Nanobody changes against a Fusobacterium DNA methylase domain protein

The target is a DNA methylase adenine-specific domain-containing protein from Fusobacterium.

Target sequence: MDINKQIDQLIGVTESYKAPEKLLEIVLDYHRLKKVTLEMLKAHNYKMDYDWFHEYFQSEHADRKNNKQDFTPNSIGNLLIRLNRKTEGIIYEPACGTGGIIIQNWNVAREQYGILHFNPNDRLYICEELTDRTIPFLLFNLALRGVNAIVVQCDALTRKAKTFYHVFNENNDFMEISEVSKIEPFHAKKVLGEFGLVYYLDEEKEGEKIE

Starting nanobody binder, numbered sequentially: QVQLVESGGGLVQAGGSLRLSCAVSGRTSSSDAFGWFRQAPGKEREFVATINGSGTSTLYADSVKGRFTISRDTAKNMVFLQMNSLKIEDTALYYCAVLPLAVYLVWSRVNAWDYWGQGTQVTVSS

In silico complex, binder last:
């Protein structure tokens, strides 16, 4: 069976271009997320060491249009050097796509510490990604691995943020999938500010109060 | 909006015990963390203890480990701090707090916390 069609079926869409919106609904509903995650794991033979959606996203999207930006040399080059060496604490990725680099970091940490010492609370992934099409797959990839993360839908260069998401493993159990929720910008900016990261809200939304 | 009311403070002799209570009202969720902080006269507010929403994970300041226990009653939306073997240096105004974004790595960071009570005084005498 074509794995890309199987992914479409598991997300519950007949057209791949509808998958991002539907998957976002799924990831923000913990019970649906858990059910879909089990089915996705089965479909990929329980292999968690690679990004299942990289091929899916490229093959279905590349035929319709070519995304001209994958990496920006100045920002990505600097952060890739830092990410390749760090498996604890704050792990920052300003253009993470569907999460391939984060998955490699996660897998190295899992192998390094083993099941007895691999604790989700030892790492916070801070992920920045711009597009509505990519964010749902990034969130799904993070949650199924039971990580703690803050995902900022933003332009990494201008620092203009649209939406903040929390990927949260409450029980510090790497065997559990994480819950995903939207977070109020005020709360997210306070926490991210503790790590030196600054964001500006969209000007069209400036009138909205954050309480 | 979240409101916090502390109680249980008072005067106690060194070596004694107190139990602080915090009634939390308003919206809370499983993604919240709850904490106790303290501020001695002339000093900055400092971290004491944090507990997650389900009560399954805690963090303590080194100065209180083994003496203080944070706990929660989720049904009554209460947070407690059992303080044993109290020392004179534990004298402070104790604050209950809520962190709506329960990021473990910022649990001990005062400036990450959003909602605060007015505090309850604990005074430890010799």
């Amino acid at each position: 069976m074509d794995i890309n069609k199987q992914i479409d079926q598991l997300i519950g869409v007949t057209e791949s271009y509808k998958a991002p919106e539907k998957l976002l609904e799924i990831v923000l509903d913990y019970h649906r997320l858990k059910k879909v995650t089990l089915e996705m794991l089965k479909a990929h033979n329980y292999k968690m060491d690679y990004d299942w959606f990289h091929e899916y996203f490229q093959s279905e999207h590349a035929d319709r249009k070519n995304n001209k930006q994958d990496f920006t040399p100045n920002s990505i080059g600097n952060l890739l050097i830092r990410l390749n060496r760090k498996t604890e604490g704050i792990i920052y990725e300003p253009a993470c796509g569907t999460g391939g680099i984060i998955i490699q970091n996660w897998n190295v940490a899992r192998e390094q510490y083993g099941i007895l010492h691999f604790n989700p609370n030892d790492r916070l992934y801070i992920c920045e990604e711009l597009t509505d099409r990519t964010i749902p797959f990034l969130l799904f990839n993070l949650a199924l691995r039971g990580v703690n993360a803050i995902v900022v839908q933003c332009d990494a260069l201008t620092r203009k943020a649209k939406t903040f998401y929390h990927v949260f493993n409450e029980n510090n159990d790497f065997m559990e999938i994480s819950e995903v929720s939207k977070i109020e910008p005020f709360h997210a900016k306070k926490v991210l500010g503790e790590f030196g990261l600054v964001y500006y809200l969209d000007e069209e939304k400036e009138g909205e109060k954050i309480e | 909006q979240v409101q916090l009311v502390e109680s249980g403070g008072g005067l106690v002799q060194a070596g004694g015990s107190l139990r602080l209570s915090c009634a939390v009202s308003g919206r809370t969720s499983s993604s919240d963390a709850f904490g106790w902080f303290r501020q001695a006269p002339g000093k900055e507010r400092e971290f004491v203890a944090t507990i997650n929403g389900s009560g399954t994970s805690t963090l303590y300041a080194d100065s209180v480990k083994g003496r203080f226990t944070i706990s929660r009653d989720t049904a009554k939306n209460m947070v407690f701090l059992q303080m044993n073997s109290l020392k004179i240096e534990d004298t402070a105004l104790y604050y209950c707090a809520v962190l709506p974004l329960a990021v473990y790595l910022v649990w001990s960071r005062v400036n990450a916390w959003d909602y605060w009570g007015q505090g309850t005084q604990v005074t430890v005498s010799s």

All structures here are computer models, and all binding outcomes are predicted from them rather than measured.

1. Q: Binder Leu101 rests against target His166, Ile183, Ala188 and Val191, while binder Arg109 forms a salt bridge with target Glu194 and touches Phe195. Does p.Leu101Val + p.Arg109Asn make the binder less effective?

A: Yes, it is predicted to be far less effective, so the starting design remains the incumbent, the best so far. No reliable binding position emerges. Asparagine lacks arginine's reach and charge, which may matter, but neither change is tested alone.

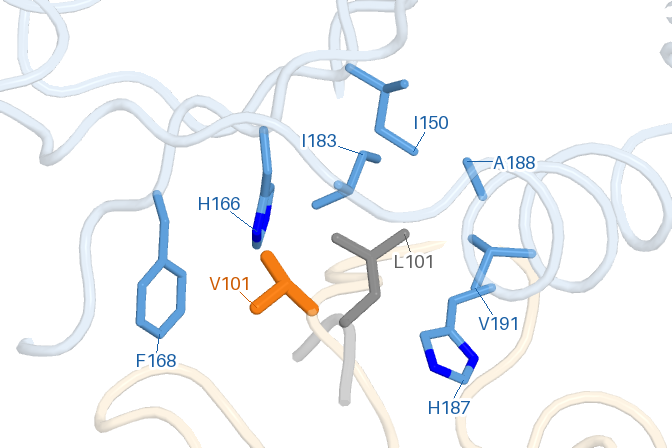
p.Leu101Val is overlaid on the incumbent's pose, with the old side chain gray, the new one orange, and target residues including His166, Ile183 and Val191 blue. In every panel, a dashed line is a polar contact in that particular model; the text counts only contacts that most of the models share.

2. Q: Binder Ser54 hydrogen-bonds to target Glu170, and binder Leu101, Tyr104 and Arg109 touch target Val191, Asn121 and Glu194, respectively. Rate p.Ser54Thr + p.Leu101Phe + p.Tyr104His + p.Arg109Tyr: helps, hurts, or neutral?

A: It hurts predicted binding severely. The binder cannot be placed with confidence, so crowding by phenylalanine is only one possibility.

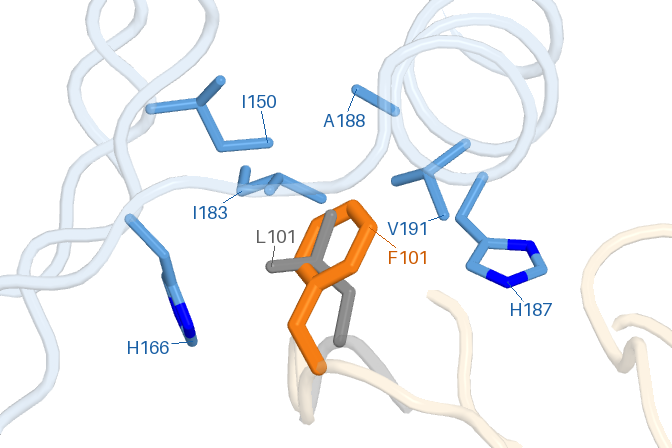
p.Leu101Phe is shown with target His166, Ile183 and Val191.

3. Q: Binder Leu101 sits by target Ile183 and Val191, and binder Leu105 covers target Gly89, Ile90, Arg123 and Leu124. Does p.Leu101Gly + p.Leu105Pro compromise binding?

A: Yes, predicted binding is badly compromised, leaving no dependable pose. Removing both leucines probably sacrifices too much nonpolar contact.

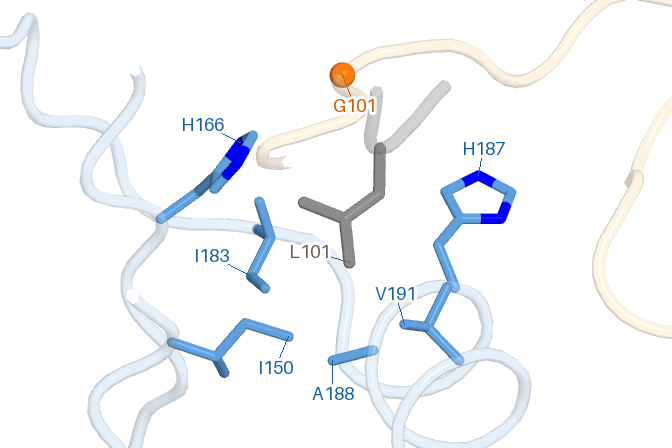
p.Leu101Gly is overlaid on the incumbent's pose beside target Ile183, Ala188 and Val191.

4. Q: Binder Ser54 hydrogen-bonds to target Glu170, while binder Asp114 hydrogen-bonds to target His187 and pairs with the charge of Lys190. Does binding get worse or better with p.Ser54Met + p.Asp114Asn?

A: Much worse, by prediction. Met54 keeps the backbone bond and Asn114 still touches both partners, but the salt bridge and both positions' other hydrogen bonds disappear. Binder Tyr115 gains a bond to target His187, and a backbone bond to target Lys190 shifts from binder Trp113 to Asn111. These apparently fail to offset the combined polar losses.

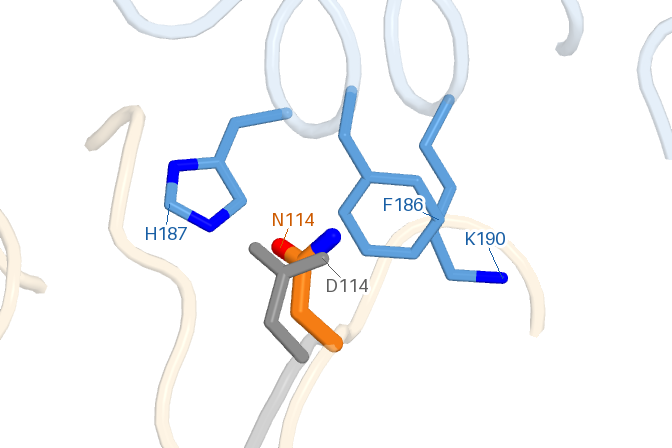
p.Asp114Asn is shown with target His187 and Lys190.

5. Q: Binder Leu99 grazes target Val191, while binder Leu101, Tyr104 and Tyr115 meet target Ile183, Asn121 and His187, respectively. Does p.Leu99Arg + p.Leu101Gly + p.Tyr104Ser + p.Tyr115Thr render the binder less effective?

A: Yes, far less effective in the model, with no trustworthy placement. Shrinking three contacting side chains plausibly strips away packing surface.

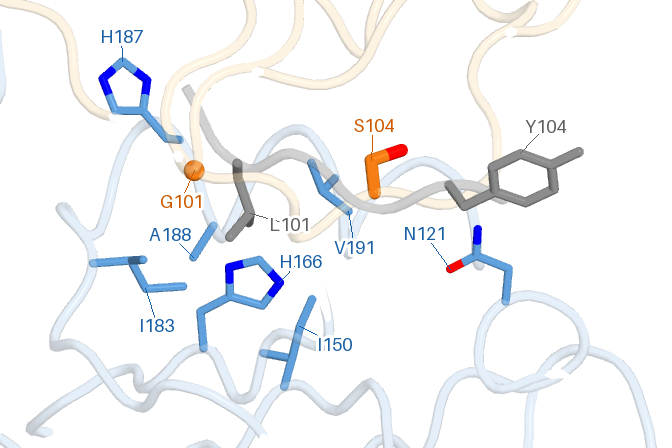
p.Leu101Gly + p.Tyr104Ser is overlaid on the incumbent's pose near target Asn121, Ile183 and Val191.

6. Q: Binder Leu101 nestles against target Ala188 and Val191, while binder Asn111 only brushes target Lys190 and Glu194. Does p.Leu101Tyr + p.Asn111Leu help, hurt, or leave binding alone?

A: It hurts predicted binding greatly, and the new contacts are uncertain. Tyrosine may be too large for position 101, though Leu111 could also contribute.

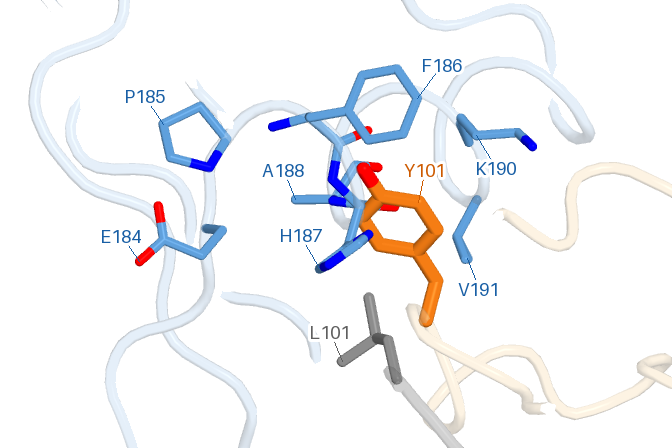
p.Leu101Tyr is overlaid on the incumbent's pose near target His187, Ala188 and Val191.

7. Q: Binder Asp114 and Tyr115 both lean on target His187, and the aspartate also pairs with target Lys190. Tell me, does p.Asp114Gln + p.Tyr115Asn compromise binding?

A: Yes, modelled binding suffers heavily, and no clear pose forms. Losing an acid and an aromatic ring together may undo the fit around the histidine.

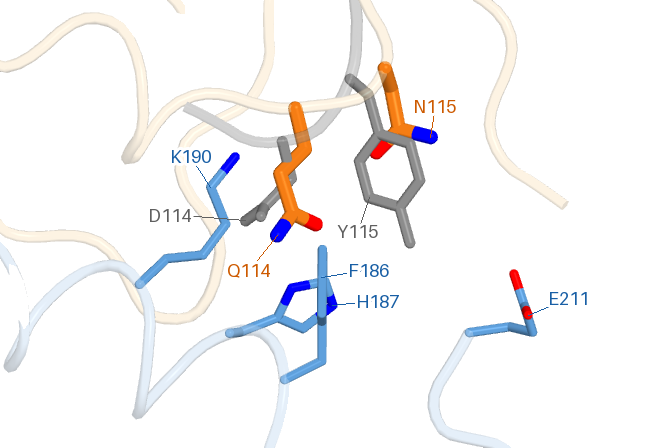
p.Asp114Gln + p.Tyr115Asn is overlaid on the incumbent's pose beside target His187 and Lys190.

8. Q: Binder Pro100 touches target His187, and binder Arg109 engages target Glu194 and Phe195. Is binding worse or better with p.Pro100Leu + p.Arg109Val?

A: Far worse, the model predicts. Leu100 still meets the histidine, but Val109 merely touches target Glu194, losing the salt bridge, the hydrogen bond to its backbone and the Phe195 contact. Binder Leu105 also leaves target Leu124. Valine is probably a poor substitute for a long hydrogen-bond donor, although Leu100 may share the blame.

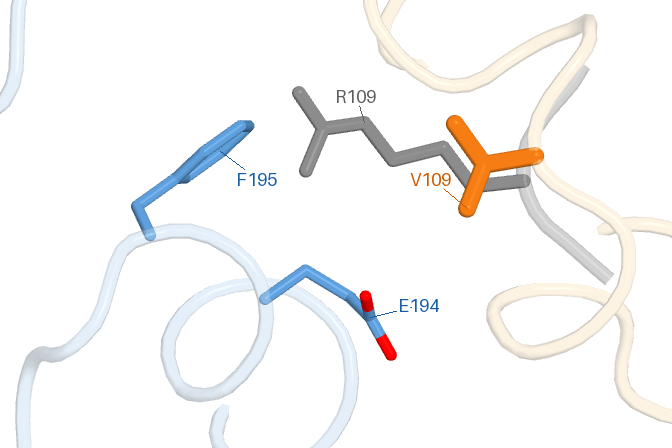
p.Arg109Val is shown with target Glu194 and Phe195.

9. Q: Binder Thr28 has no consistent target contact, and binder Asn111 skims target Lys190 and Glu194. Does p.Thr28Ile + p.Asn111Glu make the binder less effective?

A: Yes, predicted binding falls sharply, without a reliable pose. The old contacts do not explain this, though repulsion between Glu111 and target Glu194 is conceivable.

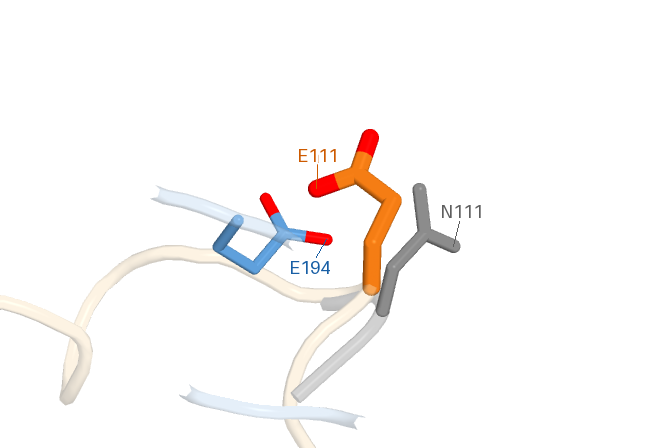
p.Asn111Glu is shown with target Glu194.

10. Q: Binder Leu101 contacts the patch around target Ile183, while binder Asn111 lightly touches target Lys190 and Glu194. Rate p.Leu101Val + p.Asn111Arg: helps, hurts, or neutral?

A: It hurts computed binding badly and leaves the placement unresolved. Three larger replacements at 111 have now accompanied steep losses, suggesting limited room, though none is isolated.

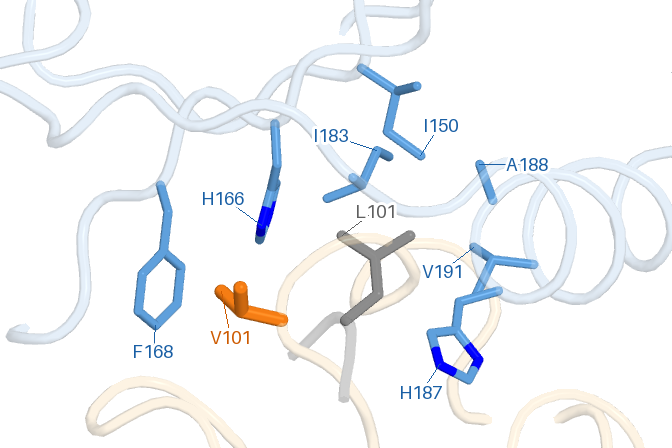
p.Leu101Val is overlaid on the incumbent's pose among target His166, Ile183 and Val191.

11. Q: Binder Pro100 lies against target His187, and binder Asn111 grazes target Lys190 and Glu194. Does p.Pro100Val + p.Asn111Gly compromise binding?

A: No, it strengthens predicted binding and becomes the incumbent. Both positions keep their contacts, while binder Leu101 gains target Ile150 and binder Asp114 loses its salt bridge, which is evidently dispensable here. Both changes allow more backbone freedom, perhaps letting the CDR3 loop settle better.

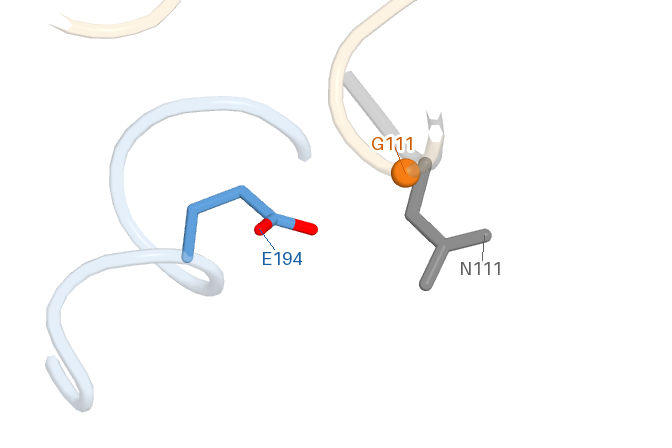
p.Asn111Gly is shown with target Glu194.

12. Q: Binder Ala102 touches target Phe168, and binder Leu105 covers target Gly89, Ile90, Arg123 and Leu124. Does binding get worse or better with p.Ala102Pro + p.Leu105His?

A: Better, by prediction, and both changes join the incumbent. Pro102 adds target His166. His105 trades target Gly89 for Phe195 and hydrogen-bonds to the backbone of target Asn121. Binder Val106 gains target Glu194, while binder Leu101 loses target Ile150. Proline may steady the loop, and histidine offers both packing and polar bonding, but their shares are unknown.

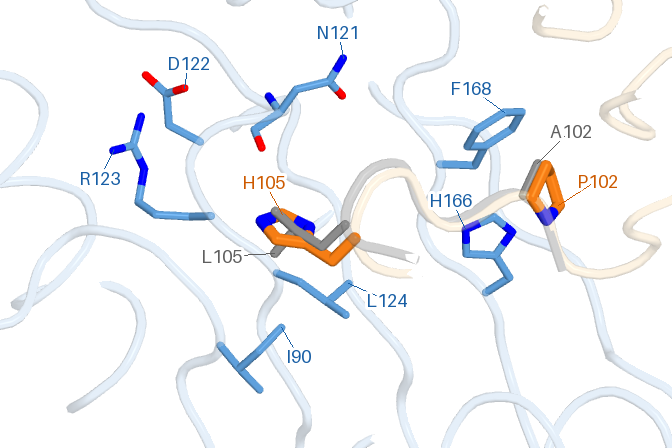
p.Ala102Pro + p.Leu105His is shown with target Ile90, Asn121, His166 and Phe168.

13. Q: Binder Gly53 bonds through its backbone to target Glu170, and binder Leu101 touches target His166, Ile183, Ala188 and Val191. Does p.Gly53Trp + p.Leu101Val render the binder less effective?

A: No, it is predicted to be about equally effective, and the incumbent stays. Trp53 keeps the backbone bond, and Val101 exchanges target Ala188 for His187. Valine seems sufficient here, so steps 1 and 10 may reflect the accompanying changes or the earlier loop sequence.

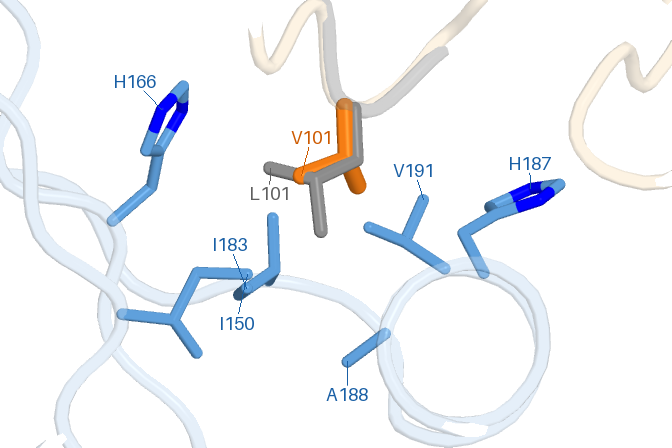
p.Leu101Val is shown with target His166, Ile183, His187 and Val191.

14. Q: Binder Ser54 bonds to target Glu170, and binder Val100 touches target His187. Binder Pro102 meets target His166 and Phe168, and binder Val103 meets target Leu124, Ile150 and Val191. Is p.Ser54Asn + p.Val100Leu + p.Pro102Glu + p.Val103Pro helpful, harmful, or neutral?

A: Very harmful to predicted binding, with no credible pose. Glu102 may bury a charge against aromatic rings, and Pro103 may distort the loop.

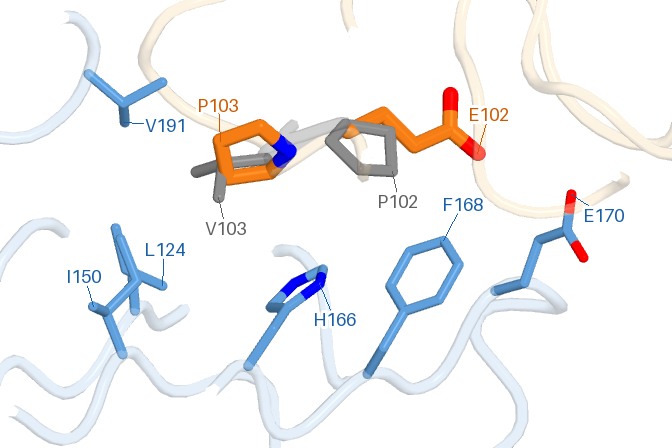
p.Pro102Glu + p.Val103Pro is overlaid on the incumbent's pose near target Leu124, His166 and Phe168.

15. Q: Binder Ser54 and His105 hydrogen-bond to target Glu170 and Asn121, respectively. Binder Leu101 touches the target's Ile183 patch, and binder Gly111 skims target Lys190 and Glu194. Does p.Ser54Gly + p.Leu101Val + p.His105Leu + p.Gly111Asn compromise binding?

A: No, predicted binding is about the same, and the incumbent stays. Gly54 keeps the backbone bond, Val101 again reaches target His187, and Asn111 remains peripheral. Leu105 touches target Gly89, Arg123 and Leu124 without the hydrogen bond. The tolerated reversions suggest that Val100 and Pro102 may account for much of the earlier gains.

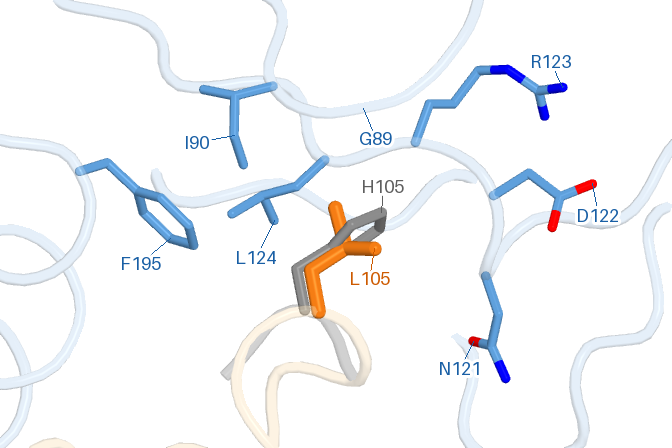
p.His105Leu is shown with target Gly89, Asn121, Arg123 and Leu124.

16. Q: Binder Ser31 touches target Phe168, and binder Leu101 sits on the target's Ile183 patch. Binder Tyr104 rests on target Asn121, which binder Ser57 only brushes. Is binding worse or better with p.Ser31Lys + p.Ser57Thr + p.Leu101Val + p.Tyr104Pro?

A: Better, the model predicts, and all four changes are kept. Lys31 adds a salt bridge to target Glu179, and Pro104 spans target Asn121, Arg123, Leu124 and Asn148. Val101 trades target Ala188 for His187, while Thr57 grazes target Glu170 and Asn171. Binder Pro102 gains a backbone bond to target His166, and binder His105 shifts its bond to the backbone of target Asp122. The new charge pair and broader packing plausibly outweigh the contacts that binder Val103 and His105 lose with target Val191 and Arg123.

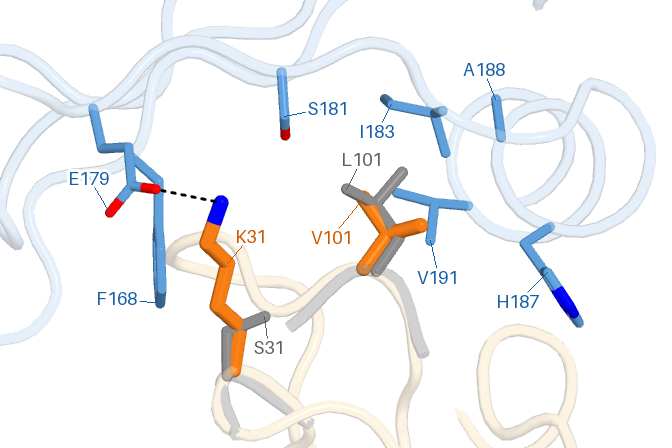
p.Ser31Lys + p.Leu101Val is shown with target Phe168, Glu179, Ile183 and His187.

The best design combines steps 11, 12 and 16 and is predicted to bind far better than the start, with a confidently modelled interface.

Its sequence: QVQLVESGGGLVQAGGSLRLSCAVSGRTSSKDAFGWFRQAPGKEREFVATINGSGTTTLYADSVKGRFTISRDTAKNMVFLQMNSLKIEDTALYYCAVLVVPVPHVWSRVGAWDYWGQGTQVTVSS

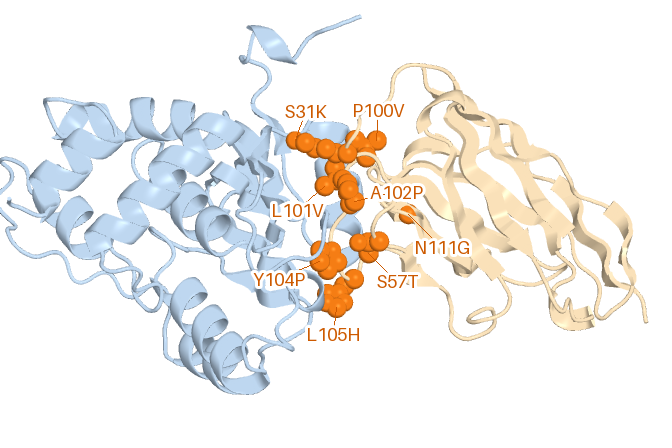
The whole complex shows the target in pale blue, the binder in pale orange, and side chains differing from the start as orange spheres.

The predictions favor a compact, largely nonpolar CDR3 core. Binder Val100, Val101, Pro102, Val103, Pro104 and Val106 cover target Leu124, Ile150, His166, Phe168, Ile183, His187, Val191 and Phe195. Binder position 101 accepts leucine or, in the later loop, valine, and 105 accepts histidine or leucine.

Around that core, they favor polar partners: binder Lys31 for target Glu179, CDR2 hydrogen bonds for target Glu170 and Asn171, binder Arg109 for target Glu194, and binder Asp114 and Tyr115 for target His187. They disfavor glycine or aromatics at binder position 101, leucine at 100, side chains larger than asparagine at 111, and replacing Arg109, Asp114 or Tyr115. Every step combines changes, so each single-position preference remains an inference.